# Designing a minibinder for a Thermoleophilia phosphoesterase

The target is a phosphoesterase from Thermoleophilia.

Target sequence: MRIAVISDTHMPKGDRVLPAECVERCSAADVILHGGDINDLATLDAIRALGPPVHAVWGNNCTDEVRAQIPKELVVELGGVQVGMIHIGGPAARRPERLEERFPGCGLVIFGHSHVPEHVITAAGTHVLNPGSPTERRRAPHCAMATVEISGGAVARVEIHPIV

Starting binder: MNKEEFKEFLLFFAGLLKEALKKKSESREAVRYFIKKKEKIPLVKEGKKKFDKMSDEEIEEAVEVVRKRQ

Co-folded model of the target and the binder:
């Protein structure tokens, strides 16, 4: 199972559009995860219309219409792995461990908000991932997205893809 | 899909359309090339339905919106 992971698209403000490689990875995936700050319903619906099923949480900048359709946080089973997702992961200190505790039984936890790509595996083996933003770099070295491969009921690969 | 929605559709795929514009000098051919490459995407199928009914002038107007976005 291949999962495309994006967050903090912040569309359509600033005339932001998904980069071509982001569209290609999302449309080719089995599932799309969006870690929040989408921001409007037209954007969410266009992502839904790429083909794969979409699981998304709202972020602090999402419109009221989007907040009405998707949850603040979620847990979903993908390929035999429980996946937790929340937009704001909290302070950086011990964040992987705190997110692991917040989402017990999850093998993968997705967060966003900082726009900074990050992948950490806890001592207990939980993957904690921020894909960055494909559209807004802020303080990150580059825009980014991620892909996750699930095989044999486990996270087999996590890859952060720079978008330059 | 109406004409304004078609412009938004092209803007959503602006990265792919700009690559097609490098390969095809005419706007209709560039949009056709992009649509063919991505024909299995549901949103692209909807865009194709509108595209097939548009005049060259309408297509050029829509592509120009994408060209003006940097």
């Amino acid at each position: 199972m291949r999962i495309a992971v994006i967050s903090d698209t912040h569309m359509p403000k600033g005339d932001r559009v998904l980069p071509a490689e982001c569209v290609e990875r999302c449309s080719a995936a089995d599932v799309i995860l969006h870690g929040g700050d989408i921001n409007d319903l037209a954007t969410l619906d266009a992502i839904r219309a790429l083909g794969p099923p979409v699981h998304a949480v709202w972020g602090n900048n999402c419109t009221d219409e989007v907040r009405a359709q998707i949850p603040k946080e979620l847990v979903v089973e993908l390929g035999g792995v429980q996946v937790g997702m929340i937009h704001i992961g909290g302070p950086a200190a011990r964040r992987p461990e705190r997110l692991e505790e917040r989402f017990p039984g999850c093998g993968l936890v997705i967060f966003g908000h900082s726009h900074v790509p990050e992948h950490v595996i806890t001592a207990a083996g939980t993957h904690v991932l921020n894909p960055g933003s494909p559209t807004e770099r802020r303080r990150a070295p580059h825009c980014a997205m991620a892909t996750v491969e699930i095989s044999g009921g486990a996270v087999a690969r996590v890859e952060i893809h720079p978008i330059v | 899909m109406n004409k304004e929605e078609f412009k938004e559709f092209l803007l959503f795929f602006a990265g792919l359309l700009k690559e097609a514009l490098k390969k095809k000098s005419e706007s209709r051919e560039a949009v056709r090339y992009f649509i063919k490459k991505k024909e299995k995407i549901p949103l692209v199928k909807e865009g194709k339905k509108k595209f097939d009914k548009m005049s060259d002038e309408e297509i050029e107007e829509a592509v120009e919106v994408v060209r003006k976005r940097q």

Every structure and effect described here rests on a computational prediction, not a measurement.

## Helices 1 and 3 and the binder's tail

Step 1. Would the binder substitutions F12L and R69N disrupt binding?

Prediction: Yes, severely. In helix 1, F12 rests against the target's M11, L18, A46, I47 and L50, while R69 in the tail forms a salt bridge with target D15. The variant cannot be placed reliably. Leucine may underfill the hydrophobic patch, and asparagine lacks the charge, so either could be responsible. The starting binder remains the template, the best design so far, on which each step builds.

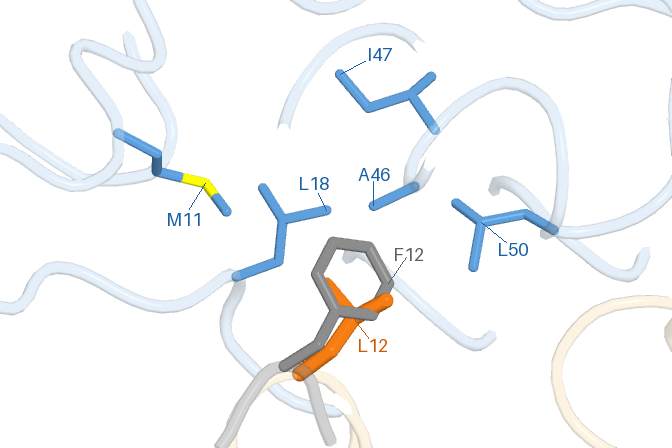
F12L, with the old side chain in gray, the new one in orange, and target M11, L18, A46, I47 and L50 in blue. The close-ups each come from a single predicted structure, whose polar contacts are dashed; the discussion ignores those that don't recur across predictions.

Step 2. Would L43W make a stronger or weaker binder?

Prediction: Much weaker. L43, in helix 3, touches target A46 and A49 and shares a backbone hydrogen bond with A49. With tryptophan, no dependable arrangement emerges, perhaps because its broad double ring fits poorly against these alanines.

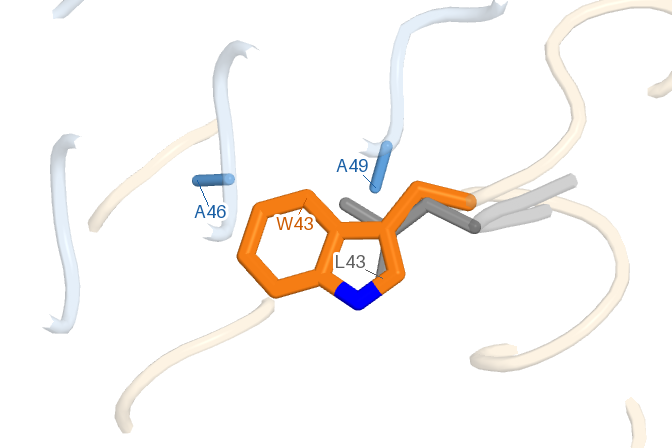
L43W beside target A46 and A49.

Step 3. Do A14E and L16R help the binder stick to the target?

Prediction: No, they make binding far worse. Both lie in helix 1, where A14 meets target V17 and L16 meets target A20, V23 and E24. The new contacts are uncertain, but putting charges against these mostly nonpolar neighbours is probably costly.

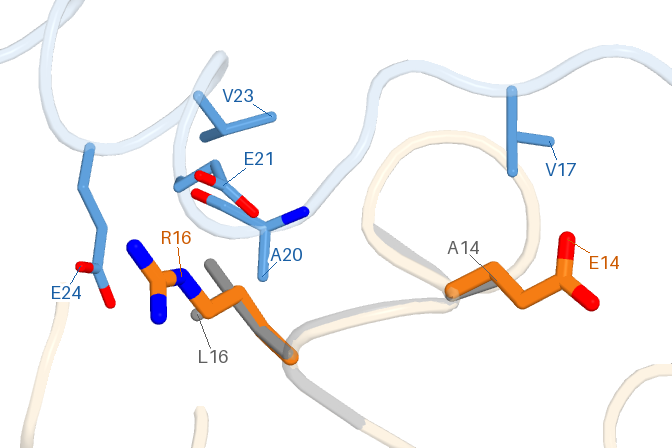
A14E and L16R, laid onto the template's pose, near target V17, A20, E21, V23 and E24.

Step 4. Are F13Y and L43Q worth making?

Prediction: Probably not; binding is expected to fall sharply. F13, in helix 1, lies against target V23 and L50, and L43 covers the target's A46 and A49. Both substitutions bring polar groups to nonpolar contacts, which may be why the variant has no convincing placement. Their effects cannot be separated.

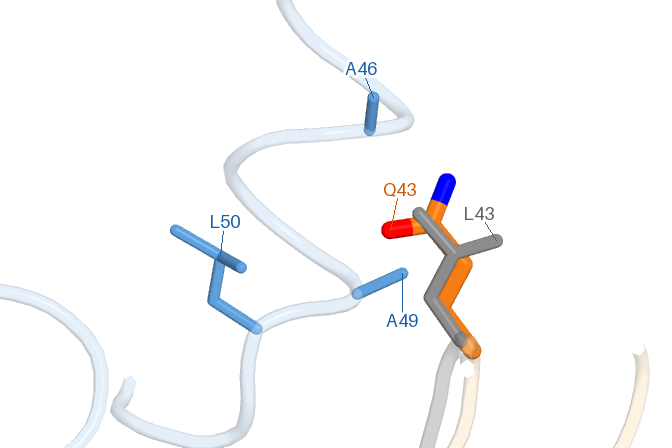
L43Q, laid onto the template's pose, with target A46, A49 and L50.

Step 5. Would L16M with R69N disrupt binding?

Prediction: Yes, binding weakens. The modelled complex becomes uncertain. Methionine is hydrophobic but more flexible than leucine and may sit less snugly on target A20, V23 and E24. Losing the salt bridge to target D15 could equally explain the decline.

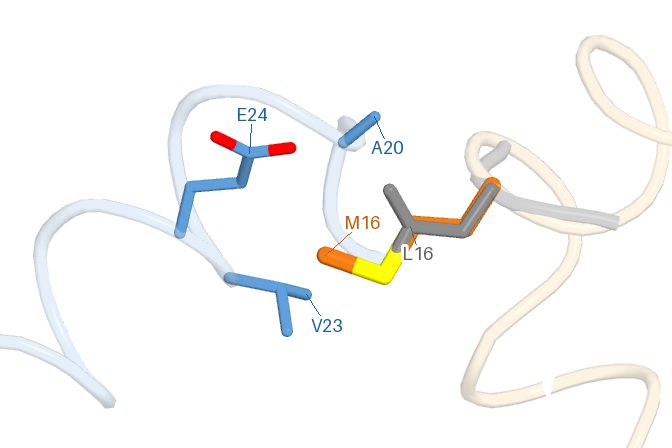
L16M beside target A20, V23 and E24.

Step 6. With L43R, is the binder stronger or weaker?

Prediction: Weaker. The target's A46 and A49 offer leucine a nonpolar surface but give arginine no opposite charge to pair with. That mismatch is a plausible cause, although the arginine's own contacts cannot be established.

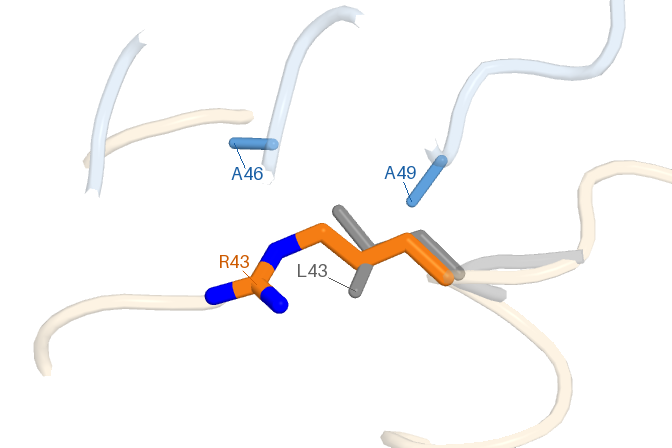
L43R beside target A46 and A49.

Step 7. Does pairing L16Y with L43V improve the binder's hold?

Prediction: No, binding is much worse. The two leucines previously lay against separate target helices, and the variant has no trustworthy fit. Tyrosine may crowd target A20, V23 and E24, while the shorter valine may cover target A46 and A49 poorly. The starting binder is still the template.

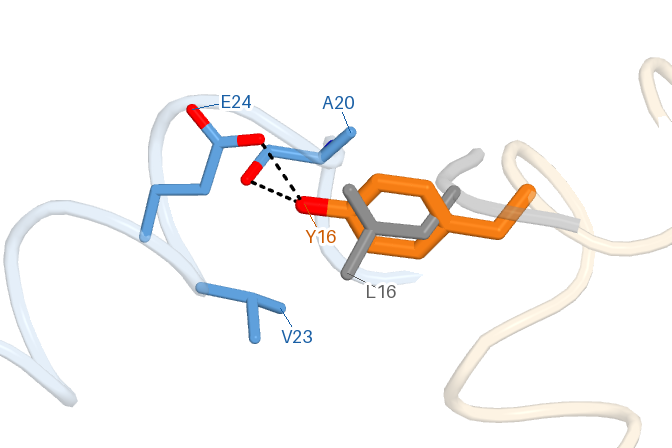
L16Y beside target A20, V23 and E24.

## Charged positions around the interface

Step 8. Is E60K worth making?

Prediction: Probably, yes; a gain in binding is expected. Neither glutamate nor lysine at this helix 4 position keeps a steady contact with the target, so the contacts do not explain the gain. A more positive binder might suit the acidic residues around the site. E60K joins the template.

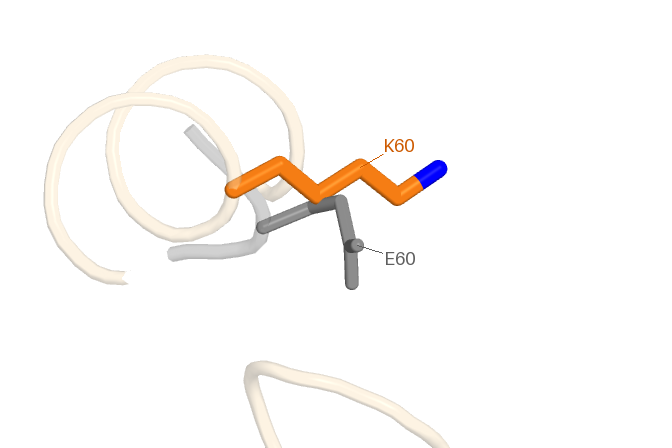
E60K, with no target residue close enough to draw.

Step 9. Would K38H disrupt binding?

Prediction: No, it enhances binding. K38, in helix 2, leans on target E24 and forms a salt bridge with it, whereas histidine only grazes that residue. The lost contact does not account for the improvement, but this salt bridge appears dispensable. K38H is carried forward.

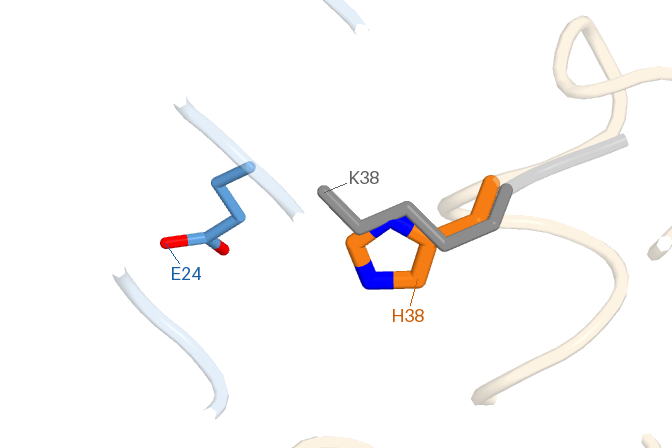
K38H beside target E24.

Step 10. Would Q70K give a stronger or weaker binder?

Prediction: Neither; it is comparable to the template. The binder's last residue has no lasting contact with the target as either glutamine or lysine, so the added charge probably has little to act on. Q70 stays.

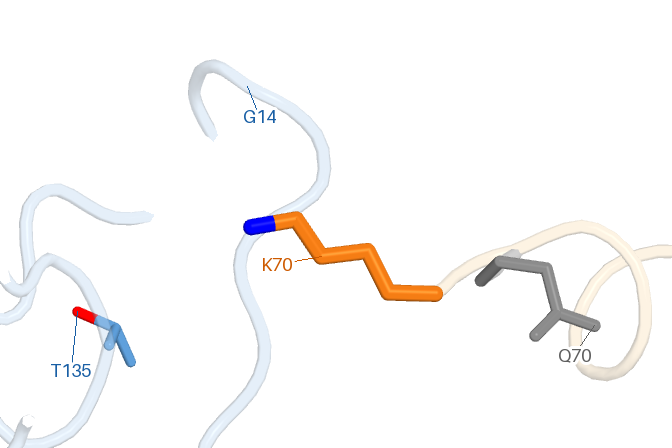
Q70K with target G14 and T135.

## Helix contacts and the tail

Step 11. Do E19Q and L43Y make the binder stick better?

Prediction: Yes, they improve binding. E19, in helix 1, sits near the similarly charged target E24; neutral glutamine should relieve that repulsion, and it brushes target A20. Y43 keeps leucine's contacts with target A46 and A49, including the backbone hydrogen bond. Binder F12 also picks up contact with target I47, as seen in the starting design. Neither substitution can be credited alone, and both enter the template.

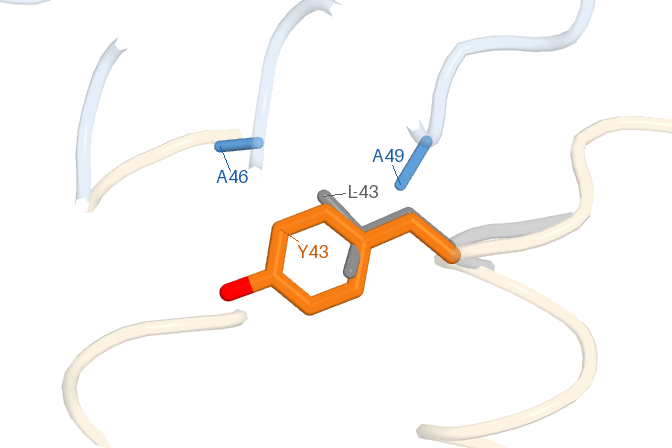
L43Y beside target A46 and A49.

Step 12. Is Q70K worth making on this template?

Prediction: Not for binding; no change is expected. Again, neither side chain settles against the target, and the template keeps its glutamine.

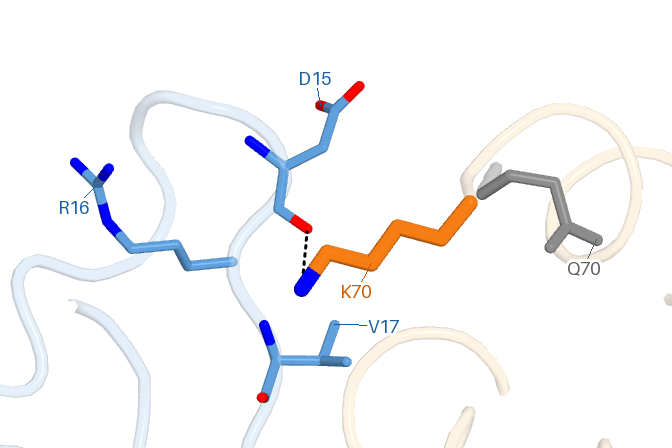
Q70K with target D15, R16 and V17.

Step 13. Would A14L and R69I disrupt binding?

Prediction: Yes, binding is reduced. L14 still touches target V17, and binder L11 now does too. I69 stays against target D15 but cannot form arginine's salt bridge. That loss may outweigh the added contact, though the larger residue at 14 could also contribute. Neither is kept.

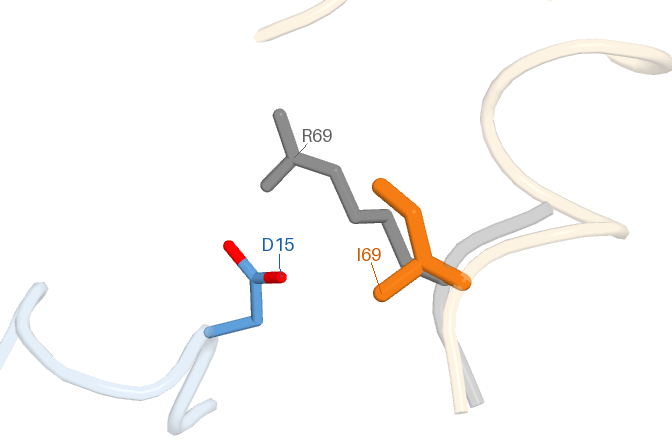
R69I beside target D15.

Step 14. Does L16R alone make a stronger or weaker binder?

Prediction: Much weaker. Leucine's fit against target A20, V23 and E24 gives way to a complex too uncertain to interpret. Arginine could in principle pair with E24, but nonpolar packing seems to matter more here. This suggests L16R could have been enough to cause the drop in step 3.

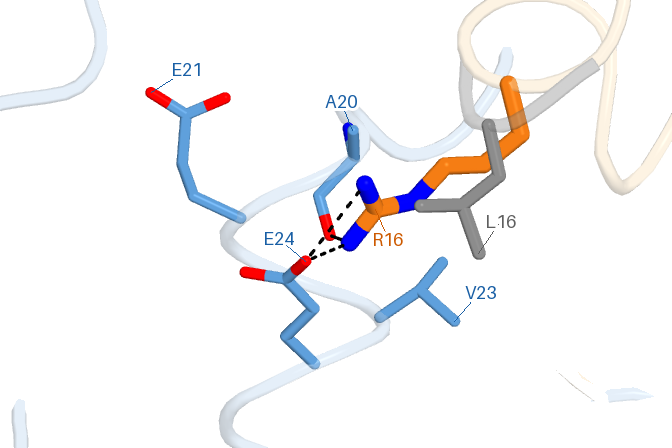
L16R near target A20, E21, V23 and E24.

Step 15. Do L16E and Y43L tighten the binder's grip?

Prediction: No, binding becomes far worse. The contacts at both positions can no longer be assigned. Y43L restores a residue that earlier templates accommodate, so L16E is the likelier cause: it would put a negative charge beside the target's nonpolar V23 and acidic E24. The template keeps L16 and Y43.

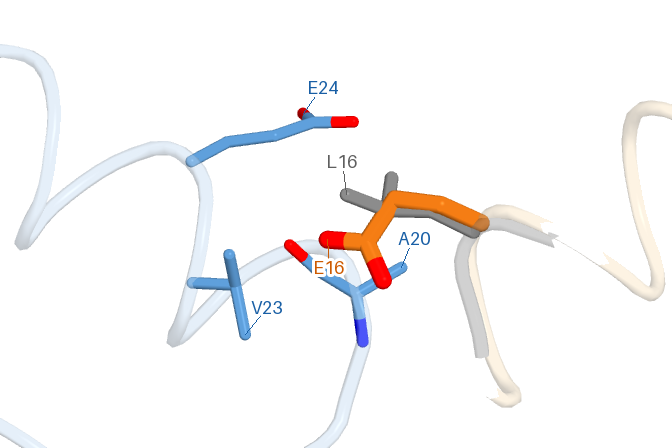
L16E beside target A20, V23 and E24.

## Helix 3 and the loop before it

Step 16. Is E46Q worth making?

Prediction: Probably not; binding is expected to fall. This helix 3 position has no consistent target contact before or after, so the contacts leave the loss unexplained. Removing negative charge from the binder evidently does not always help, and E46 stays.

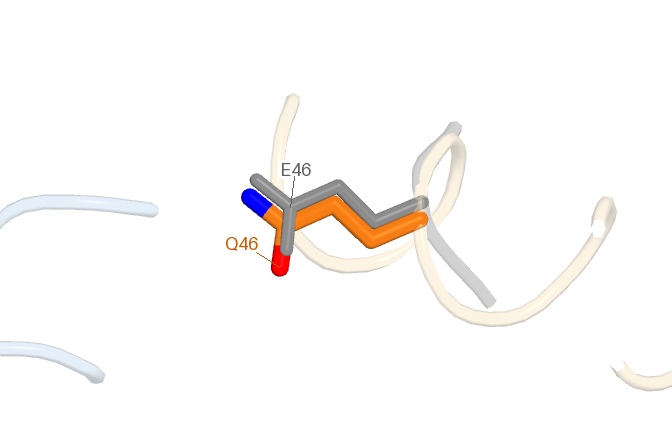
E46Q, with no target residue near enough to show.

Step 17. Would I41F disrupt binding?

Prediction: Yes, severely. I41 reaches from the loop to target S27 and L50. With phenylalanine, the binder's position becomes unclear, possibly because a rigid ring cannot fit where the compact, branched isoleucine does. I41 is retained.

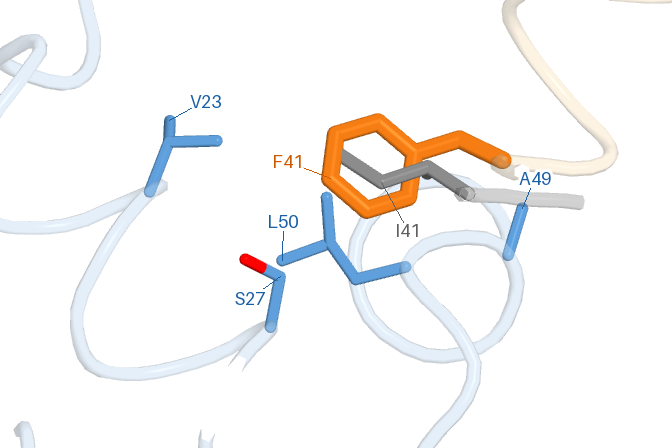
I41F near target V23, S27, A49 and L50.

## The resulting design

The best design carries E19Q, K38H, L43Y and E60K. It is predicted to bind far better than the starting binder, and its interface is modelled with confidence.

Final binder: MNKEEFKEFLLFFAGLLKQALKKKSESREAVRYFIKKHEKIPYVKEGKKKFDKMSDEEIKEAVEVVRKRQ

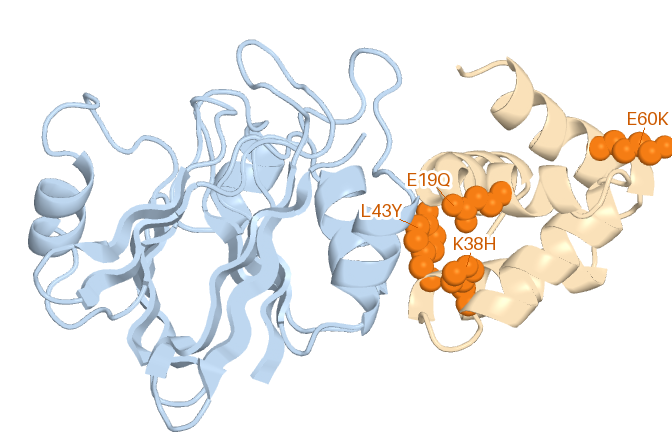
The whole final complex, with the target in pale blue, the binder in pale orange, and side chains that differ from the start as orange spheres.

## What this target wants from a binder

The predictions favor a hydrophobic face on binder helix 1. F12 covers the target's M11, L18, A46, I47 and L50, F13 meets its V23 and L50, and the small A14 meets its V17. These three are changed only in paired substitutions, so their individual needs are less certain. Position 16 favors leucine against target A20, V23 and E24: every variant replacing it fares worse, including arginine alone.

Alongside that helix, the models favor isoleucine at 41, with P42, which is never varied, lying on target A49, L50 and G51. Position 43 accommodates leucine or tyrosine, each with a backbone hydrogen bond to target A49. At the edge, the favored designs keep R69 paired with target D15 and place neutral Q19 near target E24. H38 and K60 each improve predicted binding without a substantial contact.

The predictions argue against charge at 16, tryptophan or arginine at 43, and phenylalanine at 41. Surface charge is best judged position by position, since computed binding improves with E60K, holds level with Q70K and falls with E46Q.